The target is universal stress protein, with the sequence: MGKIKKILFCTDFSNNSNWAFSYAVDLAKIYRAFLYIIHVISKGEYLDHISIYIPPDVYKKIEEENERYINESFKENCLPQLGDYKDYEFIIKQGTPFVEIIKFAKEKKVDIIMMGTHGKTALTHVLFGSTAENVVRKAPCPVLTIRHPSKQIDI

The starting binder has the sequence: SKEFERLEREYFVVMDRISKRYEKLLREHPEKREEILEELEDKREHNQHEFKAVERVYKELEGQ

Predicted starting complex, target first:
């Protein structure tokens, strides 16, 4: 009887995340596990800044366009790798990435979190990006980090 | 349009404000340089995505 039935994969749609995602799909298939795929939107400052200058119905259209863009990113980056695997759910959260990842992992009682070591903005020479570091330190379950070949560390 | 041009100007106002904030943080906390630069790039990226959404909506509204 396997311990891994629910996998949480964290993506920012970067090349690093896309590389790591292939491992998550492979493990989901091997274990016949349900695959949660989470993306966390960090709120910017621009929309709040301009909200007073635009009508509410236009503001709502802008929010819808942001969500559409995220769903298109999922279709472009993740959906092709899933192929015919159907036991998954794409989750969009808003907030601090590692906080929302850990909250979701606790809520769904996931058995393992999988993610790349680096996000879009992490410097190549660091050991981990800040999100991965916080998830590894604070997660309620095992964390599997996947390093993209381009993020090699000198030893 | 005049409305979009204003929103574009406000985008650069926000981006400049963010840059100046992080320049100050880098000066005050040189030991946290890598963490601060990662946070800066993350904030720039999120605001850029918001601006792109505004651009696409106004392009659609004006091109109707």
């Amino acid at each position: 009887m396997g311990k891994i039935k629910k996998i949480l994969f964290c993506t920012d749609f970067s090349n690093n995340s896309n590389w790591a995602f292939s491992y998550a799909v492979d493990l989901a298939k091997i274990y016949r596990a349900f695959l949660y795929i989470i993306h966390v939107i960090s709120k910017g400052e621009y929309l709040d800044h301009i909200s007073i200058y635009i009508p509410p119905d236009v503001y709502k259209k802008i929010e819808e366009e942001n969500e559409r863009y995220i769903n298109e990113s999922f279709k472009e980056n993740c959906l092709p790798q899933l192929g015919d695997y159907k036991d998954y759910e794409f989750i969009i959260k808003q907030g601090t990435p590692f906080v929302e990842i850990i909250k979701f992992a606790k809520e769904k009682k996931v058995d393992i979190i999988m993610m790349g070591t680096h996000g879009k903005t992490a410097l190549t020479h660091v050991l981990f990006g800040s999100t991965a570091e916080n998830v590894v330190r604070k997660a309620p379950c095992p964390v599997l980090t996947i390093r993209h070949p381009s993020k090699q560390i000198d030893i | 349009s005049k409305e979009f041009e204003r929103l574009e100007r406000e985008y650069f106002v926000v981006m400049d404000r963010i840059s100046k904030r992080y320049e100050k943080l880098l000066r005050e906390h040189p030991e946290k340089r890598e963490e601060i630069l990662e946070e800066l790039e993350d904030k720039r990226e999120h605001n850029q995505h918001e601006f792109k959404a505004v651009e696409r909506v106004y392009k659609e509204l004006e091109g109707q």

All structures and binding effects described here are computed, not measured.

Following mutation of E to A at position 50, the binder is predicted to hold the target about as tightly as the starting sequence. In binder helix 2, E50 hydrogen-bonds to the backbone of target G44, Y46 and L47. Alanine loses these bonds but still touches L47, and its backbone bonds to target N66. New contacts with target I41 and S42 may also compensate. The starting binder remains the parent sequence.

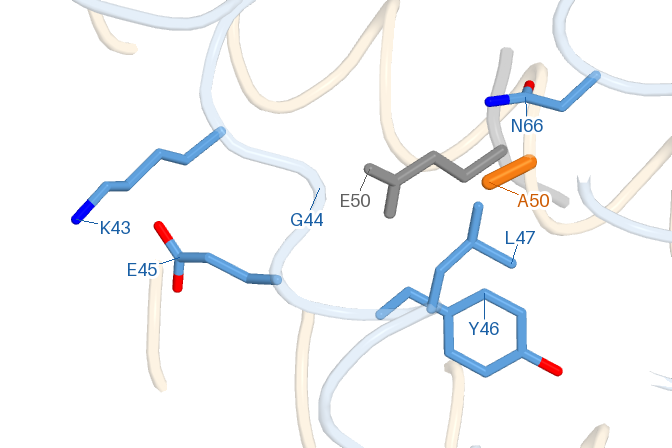
E to A at position 50 near target G44, Y46, L47 and N66, with the old side chain gray, the new one orange and target residues blue. Only one of the repeated predictions is pictured each time, with dashes for its possible hydrogen bonds; the description keeps to bonds found in a majority of the models.

If D to F at position 42 is applied, predicted binding stays flat. The aspartate rests against target T121, and the larger ring also reaches target K120. However, binder E38 and E41 lose contacts with the same region, which may cancel any benefit. D42 stays.

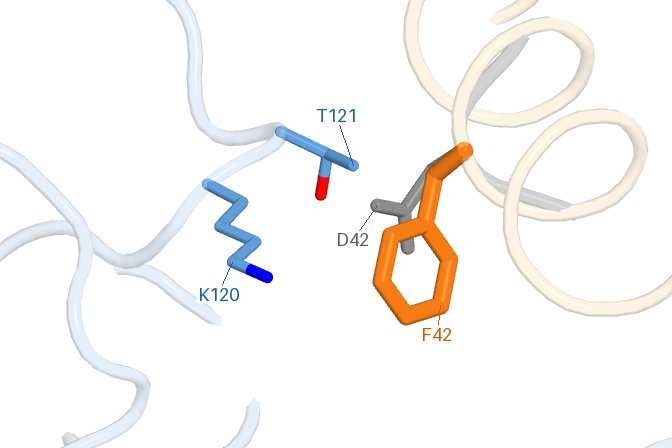
D to F at position 42 beside target K120 and T121, with the old binder overlaid on the new pose.

With E to Q at position 38, the binder likely ranks above the parent sequence. The glutamate hydrogen-bonds to target S130, whereas glutamine bonds to target T121 and the backbone of L123 while staying against A122. An amide can donate hydrogen bonds as well as accept them, which may suit this loop in the present background. The mutation is carried forward.

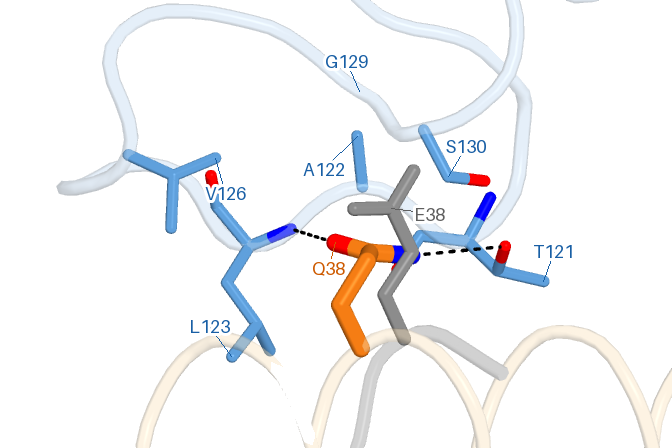
E to Q at position 38, with target T121, A122, L123 and S130.

Introduced into the new parent sequence, E to Q at position 50 compromises predicted affinity. Glutamine preserves the bonds to the backbone of target Y46 and L47 but not G44, and binder E10 loses touch with target I50. Since alanine gives up more backbone bonding without penalty, the missing bond is an incomplete explanation. E50 is retained.

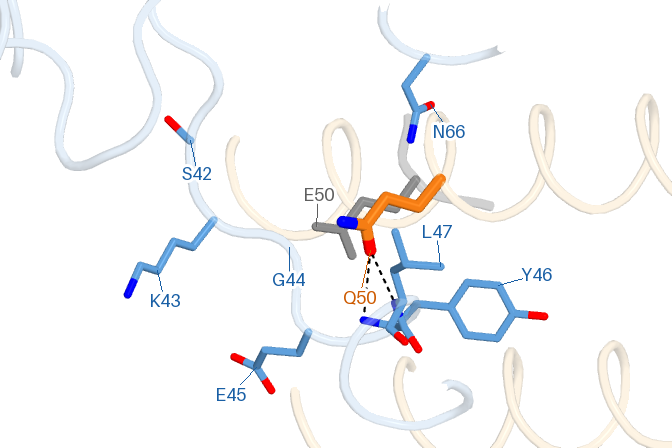
E to Q at position 50, with target G44, Y46 and L47.

If the binder undergoes mutation of R to Q at position 17, its complex is expected to form about as readily. This helix 1 arginine makes a salt bridge with target E45, while glutamine has no lasting contact. Binder K43 gains a bridge to the same glutamate and may stand in for it. The mutation is not kept.

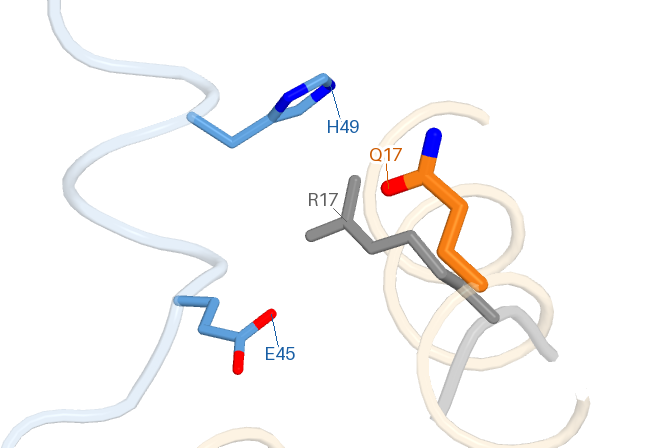
R to Q at position 17, near target E45 and H49.

Our model suggests that E to L at position 50 hinders recognition of the target. Leucine still lies against target G44 and L47, but its side chain cannot hydrogen-bond, and binder N47 loses contact with G44. Unlike the tolerated alanine, it may cover polar backbone groups without satisfying them. The parent sequence is unchanged.

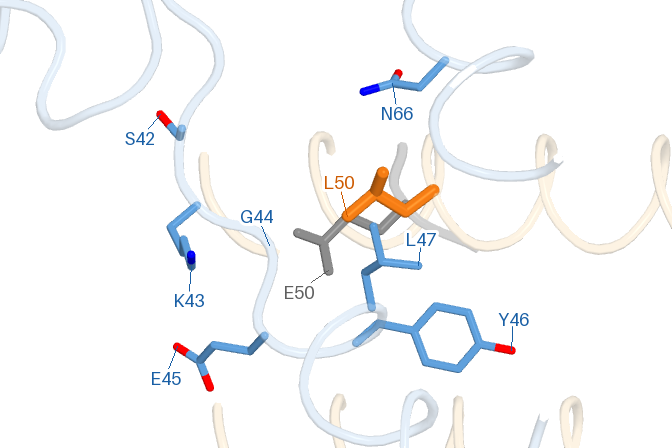
E to L at position 50, alongside target residues S42 to L47.

Following a combined step of H to F at position 46, F to M at position 51, A to D at position 53 and V to L at position 54, the binder is predicted to bind less tightly. F46 adds target K43 to the existing S42 contact, M51 stays against target Y46, and L54 reaches target I50 as well as Y46 and I62. D53 only grazes target I62 and N66, and contacts elsewhere with target H125 and Y69 are lost. A carboxylate near nonpolar I62 or the loss of the ring beside Y46 could be costly, but neither is isolated. All four mutations are dropped.

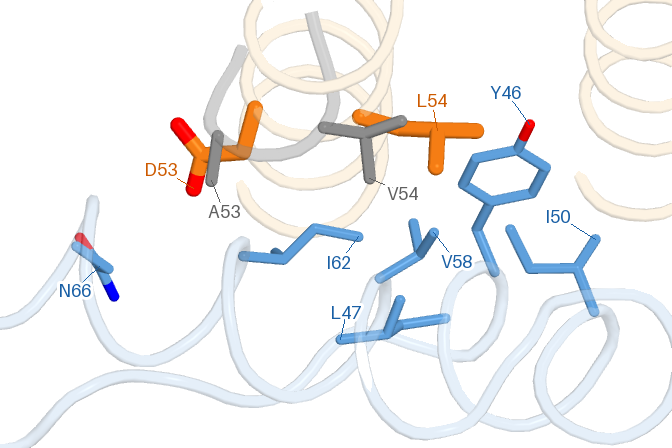
V to L at position 54 and A to D at position 53, with target Y46, I50, I62 and N66.

If R to H at position 21 is applied, computed binding holds level. The shorter histidine gives up the salt bridge to target E45, and binder I18 also loses touch with that residue. Binder K43 and N47 form new polar interactions with it, again suggesting that its partners can replace one another. R21 stays.

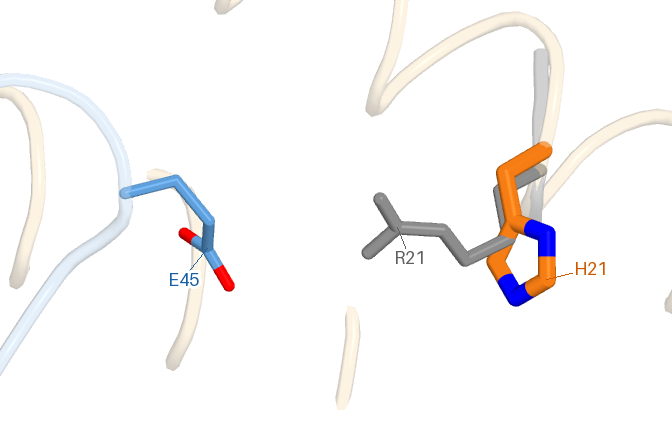
R to H at position 21, near target E45.

With A to L at position 53, the binder likely outranks the parent sequence. Alanine scarcely reaches target I62, E65 and N66, whereas leucine sits firmly against them, plausibly filling a gap between the helices. Binder R56 also loses contact with target Y69 and is no longer close to the like charge of target R68. L53 joins Q38 in the parent sequence.

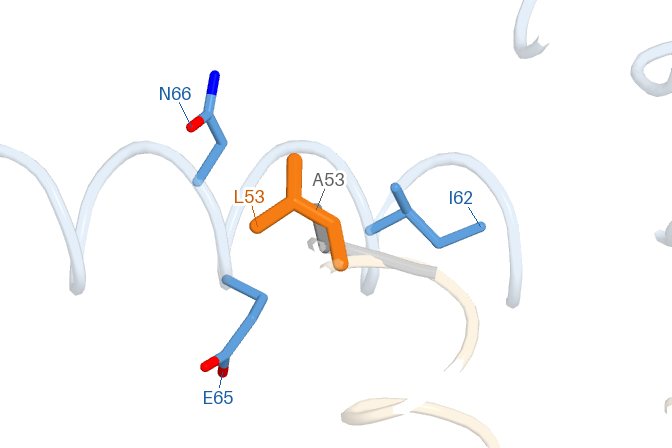
A to L at position 53, with target I62, E65 and N66.

Introduced into this background, K to N at position 43 conserves predicted affinity. Lysine only brushes target E45 here, while asparagine hydrogen-bonds to it. The gain may be offset by losses elsewhere, including the bond from binder E50 to the target Y46 backbone and the contact of binder L53 with target I62. K43 is retained.

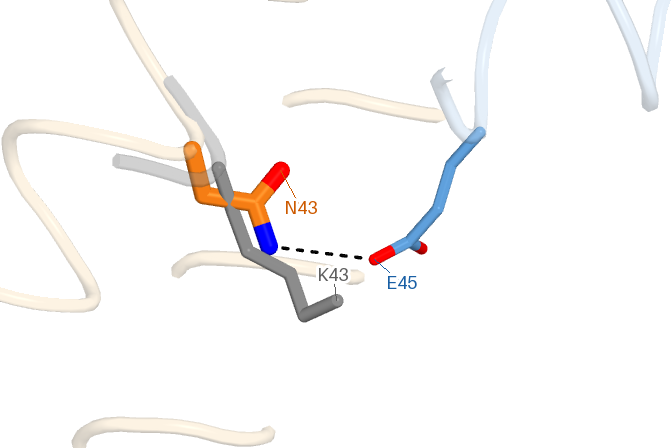
K to N at position 43, beside target E45.

If the binder, now carrying L53, undergoes mutation of E to Q at position 50, the complex is expected to form about as readily. The bond to the target G44 backbone disappears as before, but this time no contact is lost elsewhere. The cost of glutamine thus appears to depend on the surrounding sequence. The mutation is not adopted.

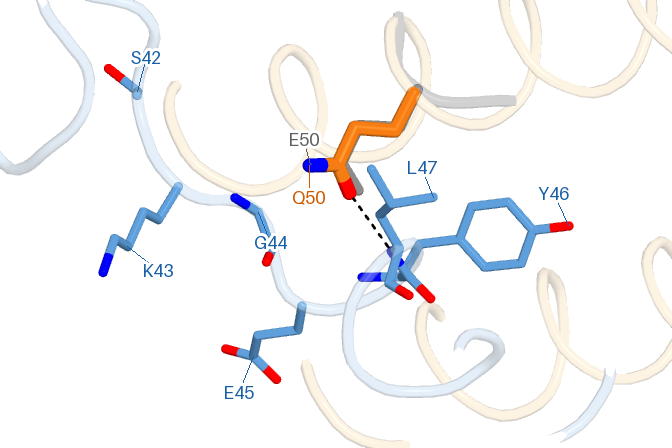
E to Q at position 50 in the L53 binder, with target G44, Y46 and L47.

Our model suggests that a step combining E to D at position 34, E to K at position 35, E to A at position 41 and H to S at position 46 enhances recognition. D34 keeps the hydrogen bond to target H125 and adds contact with L123, while S46 bonds to the backbone of target S42 as well as its side chain. K35, like the glutamate before it, makes no stable contact, and A41 largely withdraws from target T121. Better polar fit or reduced negative charge may contribute, but the effects cannot be separated. All four mutations enter the parent sequence.

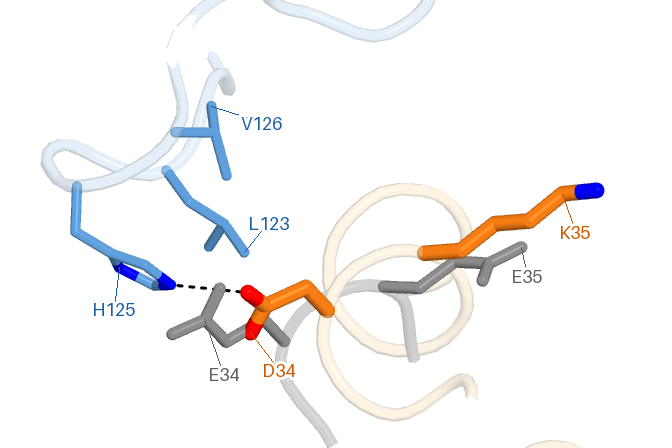
E to D at position 34 and E to K at position 35, with target L123, H125 and V126.

Following reversion of Q to E at position 38, the binder is predicted to bind about as tightly. In this parent sequence, glutamine simply rests against target L123. Glutamate recovers its bonding to target S130, but binder D42 loses its own bond there, suggesting an exchange of partners. The earlier advantage of glutamine is not reproduced, although Q38 stays.

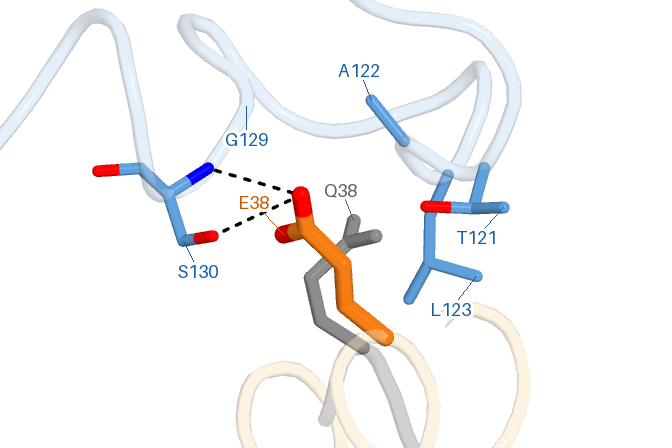
Q to E at position 38, with target A122, L123, G129 and S130.

If S to Q at position 46 is applied, modelled binding stays flat. Serine's hydrogen bonds to target S42 give way to packing against target S42 and K43, so those bonds appear replaceable. S46 is retained.

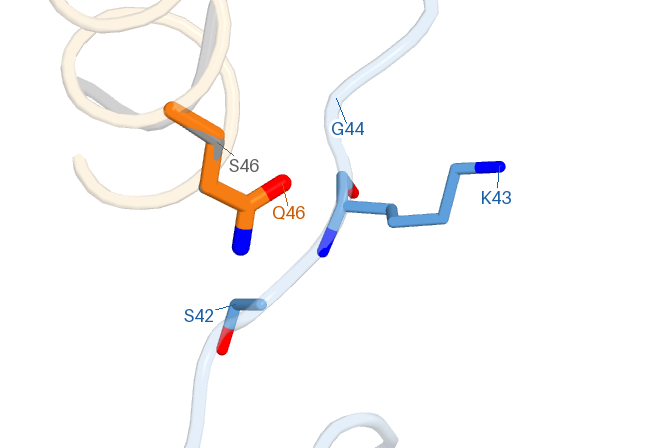
S to Q at position 46, beside target S42, K43 and G44.

With N to Q at position 47, the binder likely ranks below the parent sequence. Both amides bond to the backbone of target E45 and Y46, but the longer glutamine shifts its packing from Y46 to E45. Binder E10, D34 and D42 also lose contacts, suggesting that the extra length disturbs how the binder is seated. N47 stays.

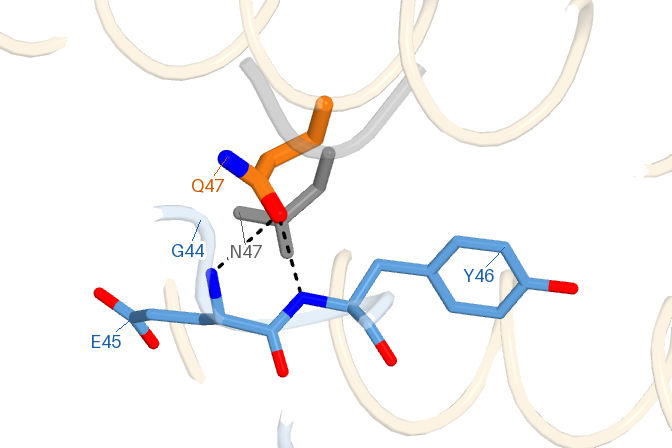
N to Q at position 47, with target G44, E45 and Y46.

Introduced into helix 1, E to A at position 10 leaves predicted affinity about the same. Glutamate hydrogen-bonds to target H49 and lies against I50 and Y53, whereas alanine makes only glancing contact with this target helix. The contacts do not explain why the loss is tolerated. The mutation is not kept.

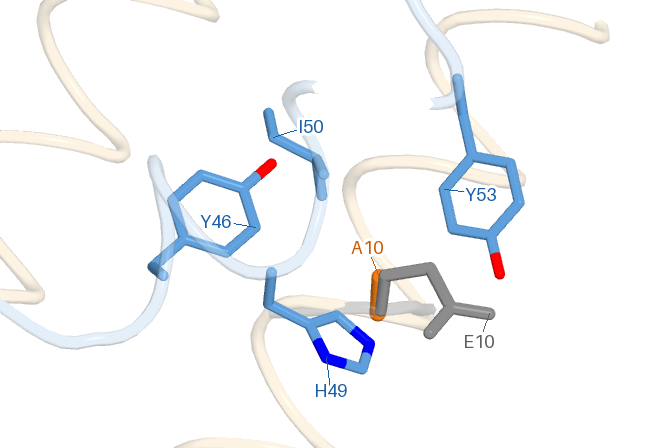
E to A at position 10, with target Y46, H49, I50 and Y53.

The best design carries D34, K35, Q38, A41, S46 and L53. It is predicted to bind far better than the starting binder, with a confidently modelled interface. Its sequence is: SKEFERLEREYFVVMDRISKRYEKLLREHPEKRDKILQELADKRESNQHEFKLVERVYKELEGQ

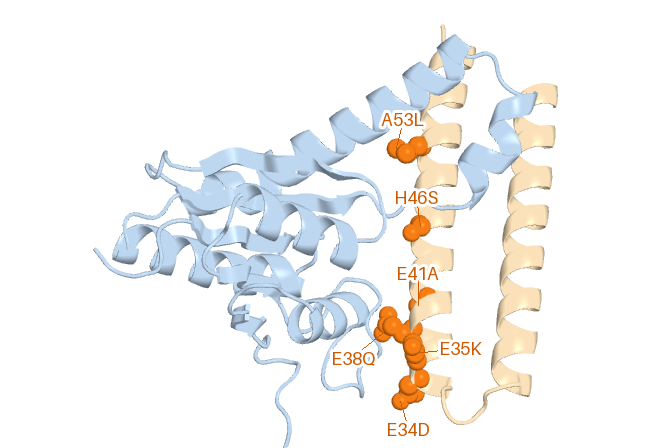
The whole final complex, with the target pale blue, the binder pale orange and side chains that differ from the start as orange spheres.

The predictions favor a binder that meets the backbone of target G44 to L47 with polar side chains of the appropriate length: asparagine at position 47 and glutamate at position 50. Glutamine at 47 and leucine at 50 are disfavored. Glutamine at 50 is harmful or neutral depending on background, and alanine there is tolerated in the starting sequence. Around this polar center, binder L7, Y11, V14, F51 and V54 enclose target Y46, while L53, V54 and V57 cover target I62. Leucine is preferred to alanine at position 53, whereas the combination of F46, M51, D53 and L54 is best avoided.

Toward target T121 to S130, the predictions favor polar partners, with glutamine at position 38 matching or exceeding glutamate. Binder D34, K35, A41 and S46 are supported only as a set. Binder R17, R21 and K43 supply positive charge around target E45, although either arginine can be replaced singly. Added bulk at position 42 or 46 brings no predicted gain, so the favored place for a larger nonpolar side chain is position 53, against the target helix bearing I62, E65 and N66.